The target is a bacterial toxin of the BrnT family.

Target sequence: MAKHHVTCHEARQVLLSGPGIRFAEKGYTEGENVYAAFGQTPGGRYLAVFFIYKQTLKTAVIISARDMSDKERNAYGRK

Starting nanobody, numbered sequentially along the chain: QVQLVETGGGLVQPGGSLRLSCTASGFSFDFYNMYWVRQAPGKGLEWLSEIDPDGSSTSYADSVKGRFTISRDNAKNTLYLQMNSLQPDDTAVYFCAKPRYAGLTPSFGNMYWGQGTQVTVSS

A model of the two together, with the target as the first chain:
């Protein structure tokens, strides 16, 4: 079964949508941890978007994205 | 930081069974596909199995399909490999692996690895 590819545009849409943010892992560089943004695109896709937040630059650098798992979508729908 | 600790290896006779565990810390375990990989003496790395973040989808290399079962318990941050019908060719160091990036097909160069646990199948 082939997964649907997530475009950079879709990932940016989620980040700009006021998504739920959860910690994913500590980054190699101090102040550059990895986070997951959970949100829905205008097209209706439920995505988890992984990004590094560079505190000194106040910039999010997207590193990957995927569809939410069933459990993530369930949790997202409750809040 | 990311830590993966494999346990459950040992010496077993052909036809025997072992269950491997991998305890994960330093990251949100339930966000990532997880993998089992092995390395037989003097050989390269072999991908064995993959499991999706919520455990809903699994896949296996042909060499272990039907004999090995991957599972995970996200409440305990633990990955498992149940190994049945073990044969001498299954002798290897077994590694738990986490991809660096979620949602992408990993390569061996983009994985975090545990220290491995030795499985030896011999009479």
């Amino acid at each position: 079964m082939a997964k649907h590819h997530v475009t950079c545009h879709e990932a940016r849409q989620v980040l700009l949508s006021g998504p739920g943010i959860r910690f994913a892992e500590k980054g190699y560089t101090e102040g550059e941890n990895v986070y997951a943004a959970f949100g829905q695109t205008p097209g209706g896709r439920y995505l988890a978007v992984f990004f590094i937040y560079k505190q000194t630059l106040k910039t999010a650098v997207i590193i990957s994205a995927r569809d939410m798992s069933d459990k993530e979508r369930n949790a997202y729908g409750r809040k | 930081q990311v830590q993966l600790v494999e346990t459950g290896g040992g010496l077993v006779q052909p036809g025997g069974s072992l269950r491997l565990s991998c305890t994960a810390s330093g990251f949100s375990f339930d966000f990532y596909n997880m993998y089992w990989v092995r390395q037989a003496p003097g050989k390269g790395l072999e991908w064995l199995s993959e499991i999706d973040p919520d455990g809903s989808s699994t896949s296996y290399a042909d060499s272990v399909k039907g004999r090995f079962t991957i599972s995970r318990d996200n409440a305990k941050n633990t990955l498992y490999l149940q190994m049945n019908s073990l044969q001498p060719d299954d002798t290897a160091v077994y590694f738990c692996a986490k991809p660096r990036y979620a949602g992408l097909t990993p390569s061996f160069g983009n994985m975090y690895w545990g220290q491995g646990t030795q499985v030896t199948v011999s009479s």

All structures and outcomes described here are computed predictions rather than measurements.

## Step 1: Ala102Ile

Think of Ala102Ile as a predicted downgrade to binding. In the binder's CDR3, Ala102 rests against target Phe50, and its backbone hydrogen-bonds to target Ser64. With isoleucine, no reliable binding mode emerges, perhaps because the branched side chain needs more room than this spot offers. Alanine stays.

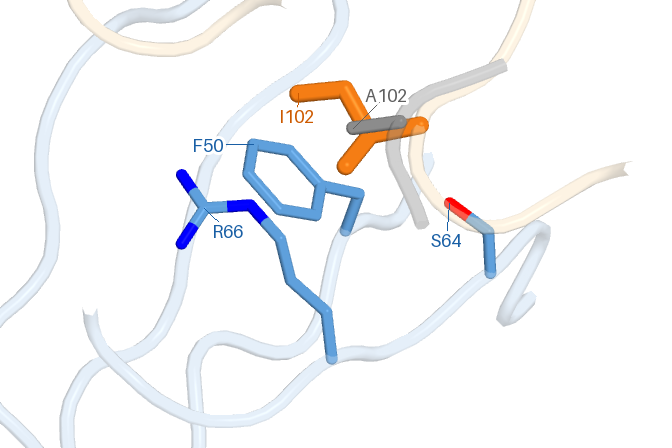
Ala102Ile with target Phe50, Ser64 and Arg66, showing the old side chain in gray, the new one in orange and target residues in blue. Each close-up shows one of several predicted models, with close polar atoms joined by dashes; the text goes by what most predictions agree on, which may be fewer bonds.

## Step 2: Ser57Tyr

Within the binder, Ser57Tyr does not appreciably alter predicted affinity. Neither residue makes a lasting target contact from this CDR2 position, so the added ring seems to find no partner. Serine is kept.

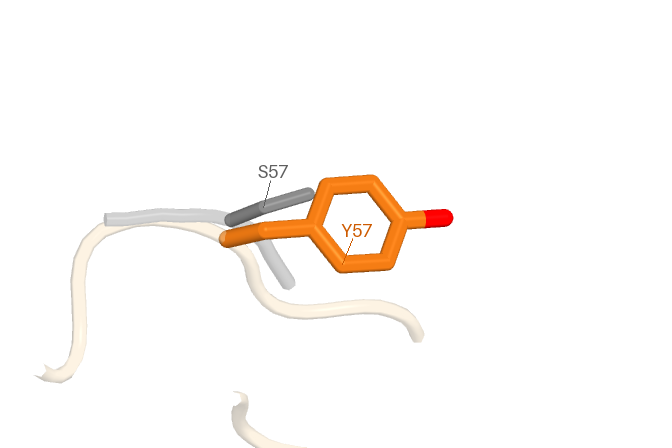
Ser57Tyr, with no target residue near enough to draw.

## Step 3: Ser56Asp

With Ser56Asp, the complex is predicted to form more readily. Ser56 in CDR2 has no persistent target contact, and the aspartate lies near target Asp70, a pairing of like charges that does not explain the gain. However, binder Asp54 acquires hydrogen bonds to target Ser69 and the backbone of Lys71, suggesting that the loop settles more favorably. This becomes the best design so far.

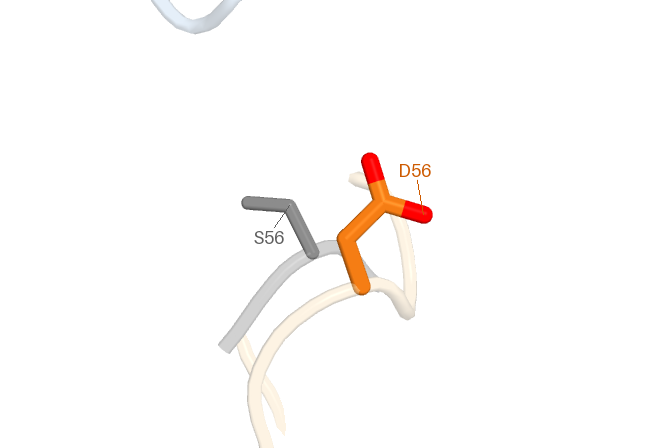
Ser56Asp, with no target residue within drawing range.

## Step 4: Phe31Leu + Ser107Thr

Predicted affinity for Phe31Leu + Ser107Thr stays about the same. Phe31 in CDR1 sits against target Arg22, Ala24, Ala36, Phe38 and Phe50, with a backbone hydrogen bond to Arg66. Leucine preserves all but the Ala36 contact, so this largely hydrophobic patch appears not to require a ring. Binder position 107 in CDR3 makes no stable contact either way. The pair is not adopted.

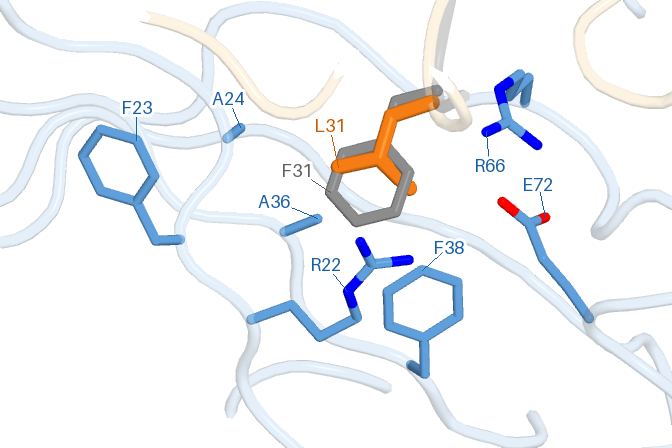
Phe31Leu among target residues including Arg22, Ala24, Ala36, Phe38 and Arg66.

## Step 5: Ser28Phe + Tyr112Asn

Ser28Phe + Tyr112Asn amounts to a downgrade in modelled binding. In CDR1, phenylalanine keeps the contacts with target Ala24 but lacks the hydroxyl that bonds to the backbone of target Phe23. In CDR3, residue 112 trades a hydrogen bond to target Glu25 for one to Tyr28. Binder Val2 and Gly26 also lose their respective contacts with target Glu25 and Lys26. Either substitution could be responsible, and both are dropped.

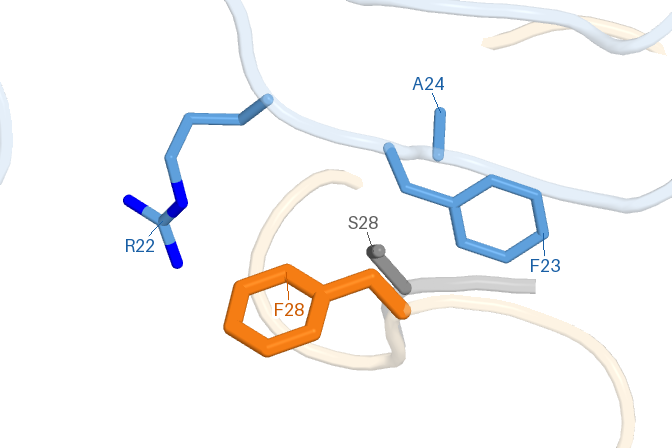
Ser28Phe beside target Arg22, Phe23 and Ala24.

## Step 6: Thr105Pro

The Thr105Pro substitution leaves the binder's expected affinity essentially unchanged. This CDR3 position has no steady hold on the target before or after, and the loop apparently tolerates proline's restricted backbone. Threonine is retained.

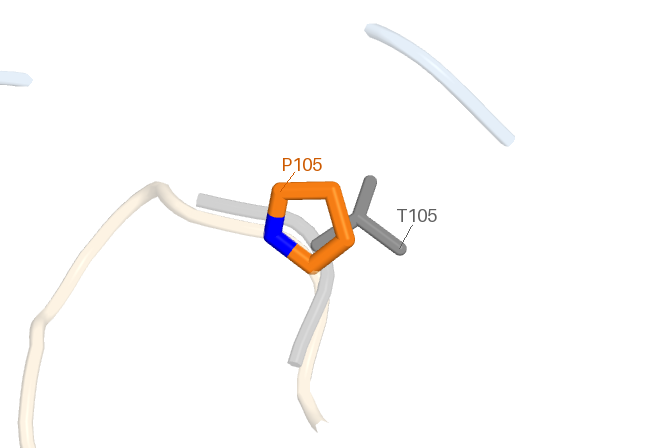
Thr105Pro, with no target residue close enough to appear.

## Step 7: Asp54Gln + Leu104Glu

With Asp54Gln + Leu104Glu, the complex is predicted to form far less readily. Asp54 in CDR2 hydrogen-bonds to target Ser69 and the backbones of Asp70 and Lys71, while Leu104 in CDR3 leans on target Ser64. The variant cannot be placed reliably on the target. The longer, neutral glutamine may fit that network poorly, but the new charge at 104 could also contribute. Neither is kept.

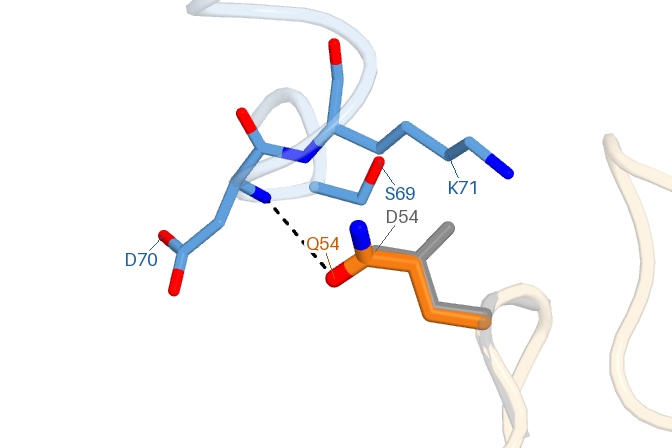
Asp54Gln beside target Ser69, Asp70 and Lys71.

## Step 8: Phe27His

Predicted affinity for the Phe27His variant goes down. Both rings lie against target Glu25 from this CDR1 position, so the contacts do not explain the loss. The more polar histidine may support the loop less well. Phenylalanine stays.

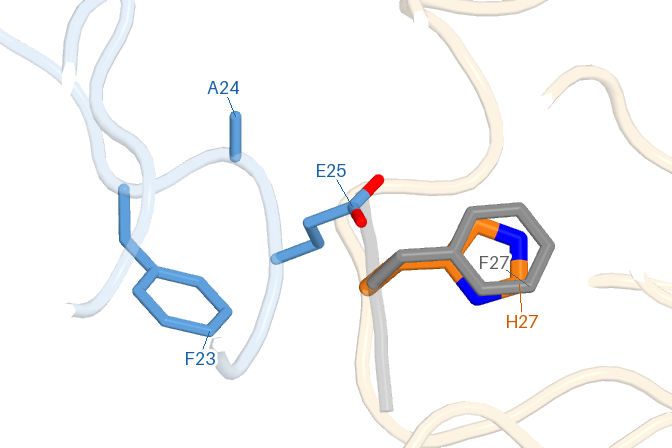
Phe27His near target Phe23, Ala24 and Glu25.

## Step 9: Gly26Leu + Asp54Leu

Think of Gly26Leu + Asp54Leu as a large downgrade to predicted binding. Gly26 in CDR1 forms a main-chain hydrogen bond with target Lys26, possibly using a conformation that favors glycine. Leucine at binder position 54 cannot reproduce aspartate's side-chain hydrogen bonds. No dependable complex emerges, the two effects cannot be separated, and the pair is discarded.

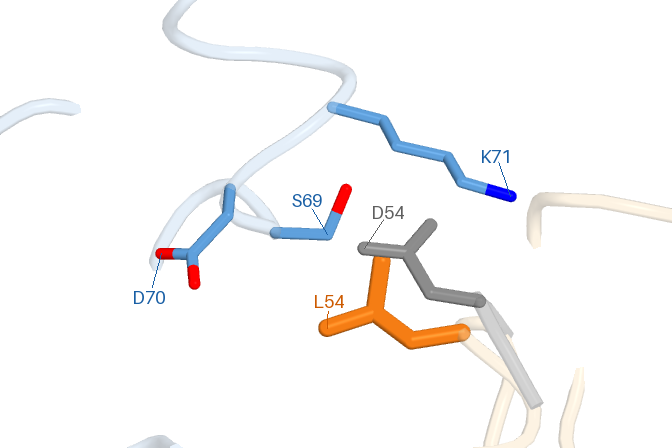
Asp54Leu beside target Ser69, Asp70 and Lys71.

## Step 10: Tyr101Asp + Tyr112Phe

Within the binder, Tyr101Asp + Tyr112Phe sharply decreases computed affinity. Tyr101 packs against target Ile63, whereas aspartate only grazes Ile63 and Ser64. Lacking a hydroxyl, Phe112 loses the hydrogen bond to target Glu25 and hardly reaches it. Binder Ala102 and Leu104 also lose their contacts with target Ser64, suggesting that the pair loosens CDR3 more widely. Both tyrosines are retained.

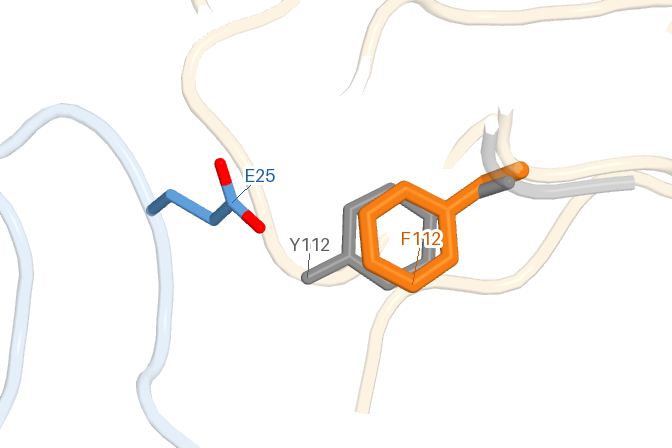
Tyr112Phe next to target Glu25.

## Step 11: Phe31Leu + Tyr32Trp

With Phe31Leu + Tyr32Trp, the complex is expected to form more readily. In CDR1, Leu31 keeps the contacts with target Arg22, Ala24, Phe50 and Arg66 but gives up Ala36 and Phe38. Its neighbor at 32 exchanges a hydrogen bond to target Glu25 for packing against Phe50. Binder Ala102 gains contact with target Arg66, while binder Leu104 leaves target Ser64.

Since Phe31Leu is part of a neutral pair in step 4, the broad tryptophan ring on Phe50 is a plausible source of the gain, though it is not tested alone. Both substitutions join Ser56Asp in the best design so far.

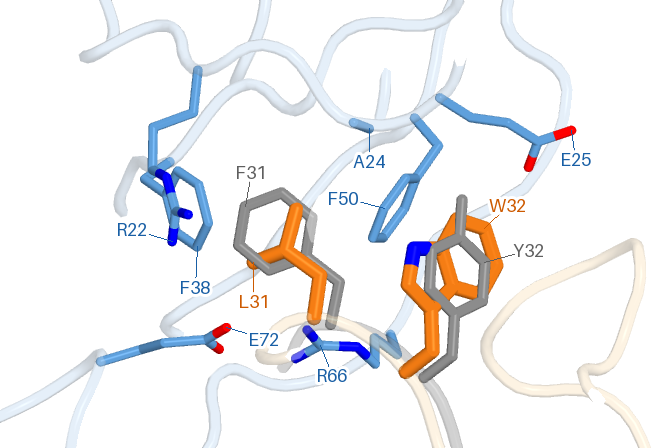
Phe31Leu + Tyr32Trp among target residues including Arg22, Ala24, Glu25, Phe38 and Phe50.

## Step 12: Leu31Asp

Predicted affinity for the Leu31Asp variant falls steeply. Leucine covers target Ala24 and Phe50, and with aspartate the binder finds no well-defined position. Burying a carboxylate there probably costs more than the nearby target Arg22 and Arg66 can repay. Leucine stays.

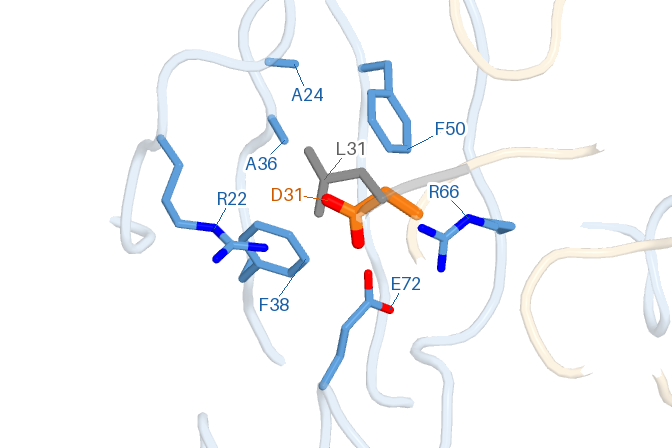
Leu31Asp among target residues including Arg22, Ala24, Phe38, Phe50 and Arg66.

## Step 13: Ser28Asp + Leu31Gln

Ser28Asp + Leu31Gln is a severe downgrade to modelled binding. Aspartate may disrupt the close fit of binder Ser28 against target Phe23 and Ala24, while glutamine brings a polar amide to the patch that Leu31 covers. No trustworthy bound arrangement is available to distinguish these explanations. Both substitutions are set aside.

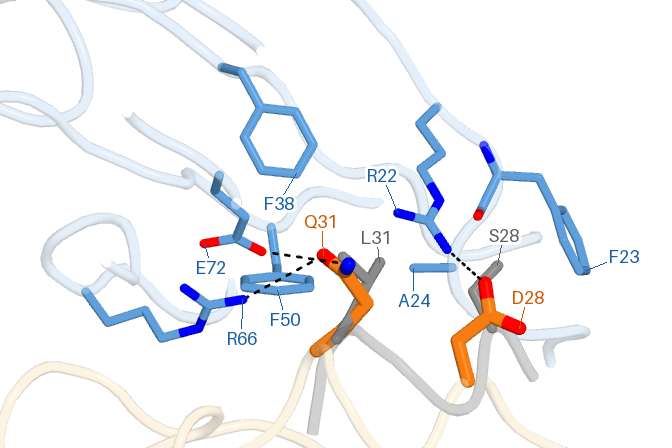
Ser28Asp + Leu31Gln with target residues including Arg22, Phe23, Ala24 and Phe50.

## Step 14: Leu31Asp + Tyr101Phe

Leu31Asp + Tyr101Phe greatly decreases the binder's predicted affinity. In the best design so far, Tyr101 only brushes target Ile63 and Ser64, whereas Leu31 is well packed. The variant has no clear binding mode. Leu31Asp alone does the same in step 12, so little can be learned about Tyr101Phe. Neither is carried forward.

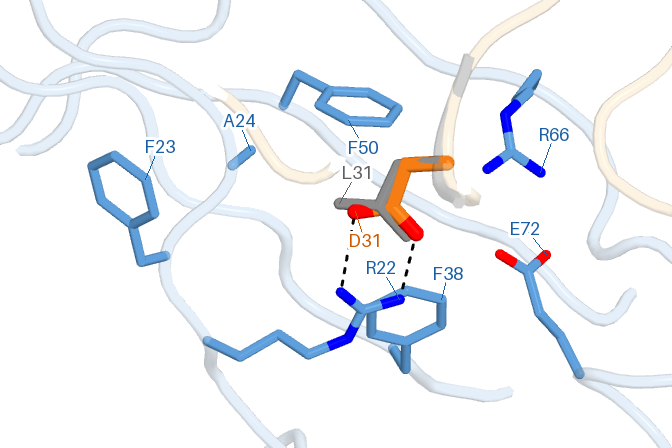
Leu31Asp with target residues including Arg22, Phe23, Ala24, Phe38 and Phe50.

## Step 15: Lys98Asn

With Lys98Asn, the modelled complex forms far less readily. Lys98 in CDR3 makes a salt bridge with target Glu25, which the shorter, uncharged asparagine cannot replace. The binder no longer docks convincingly, suggesting that this charge pair anchors the interface. Lysine is kept.

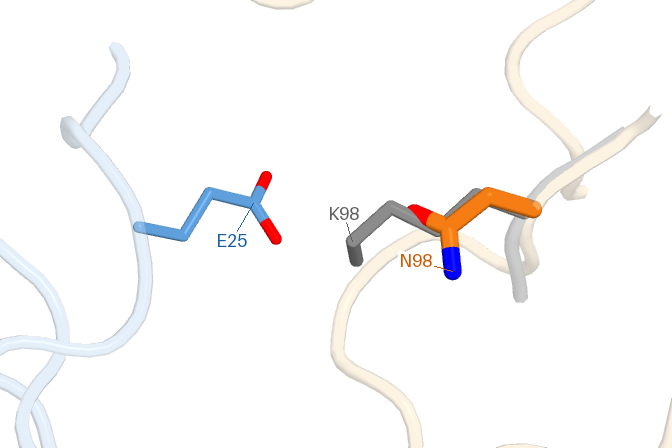
Lys98Asn next to target Glu25.

## Step 16: Gly26Gln + Leu31Trp

Predicted affinity for Gly26Gln + Leu31Trp drops sharply, and the binder's placement becomes uncertain. Tryptophan may be too bulky for a target patch that accepts leucine and phenylalanine. Alternatively, replacing glycine may disturb the backbone pairing with target Lys26, a possibility shared with step 9. The pair is not adopted.

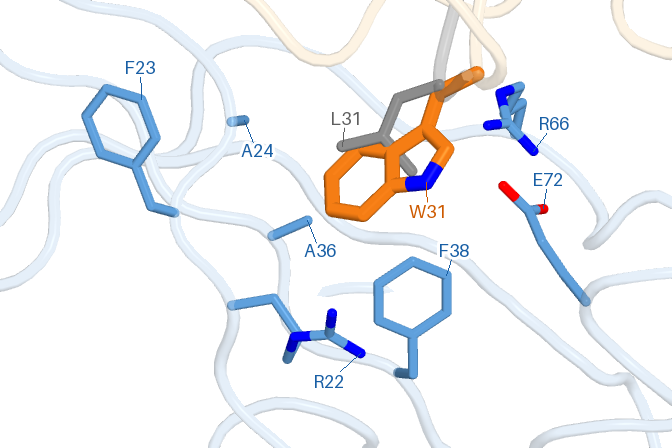
Leu31Trp among target residues including Arg22, Ala24, Ala36, Phe38 and Arg66.

## The final design and what the target favors

The best design overall comes from step 11 and carries Phe31Leu + Tyr32Trp + Ser56Asp. Its predicted binding is far better than that of the starting nanobody, although the modelled interface is only moderately certain.

Final sequence: QVQLVETGGGLVQPGGSLRLSCTASGFSFDLWNMYWVRQAPGKGLEWLSEIDPDGDSTSYADSVKGRFTISRDNAKNTLYLQMNSLQPDDTAVYFCAKPRYAGLTPSFGNMYWGQGTQVTVSS

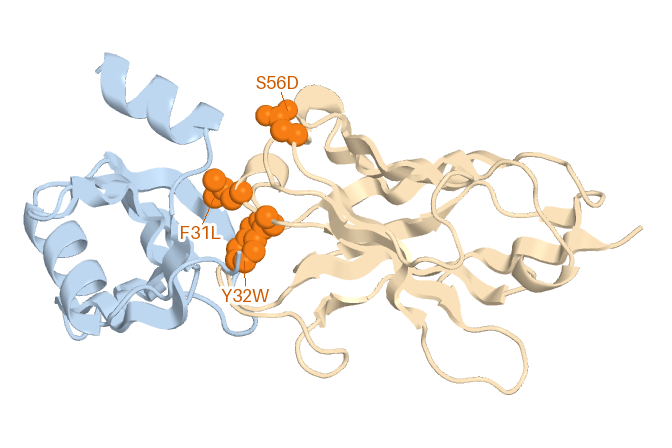
The whole final complex, with the target in pale blue, the binder in pale orange and the side chains that differ from the start as orange spheres.

The predictions favor a binder whose CDR1 follows the target from Arg22 to Lys26 and covers the hydrophobic surface around Ala24 and Phe50. Binder position 31 suits leucine or phenylalanine, with leucine beside Trp32 the best combination tried, and position 27 prefers phenylalanine to histidine. Binder Gly26 and Ser28 bond to the target backbone and appear worth keeping, though each is changed only alongside another residue. The salt bridge from binder Asp30 to target Arg22 remains untested.

In CDR3, the predictions favor a positive Lys98 facing target Glu25, probably helped by the hydroxyl of Tyr112, and a small Ala102 against target Phe50. In CDR2, they favor Asp56 alongside an Asp54 that hydrogen-bonds to the target from Ser69 to Lys71. The substitutions tried at binder positions 57, 105 and 107 make little difference. The clearest things to avoid are a negative charge at 31, loss of the lysine at 98 and a bulky, branched residue at 102. Paired substitutions also caution against glutamine or tryptophan at 31, aspartate at 101 and replacing Asp54.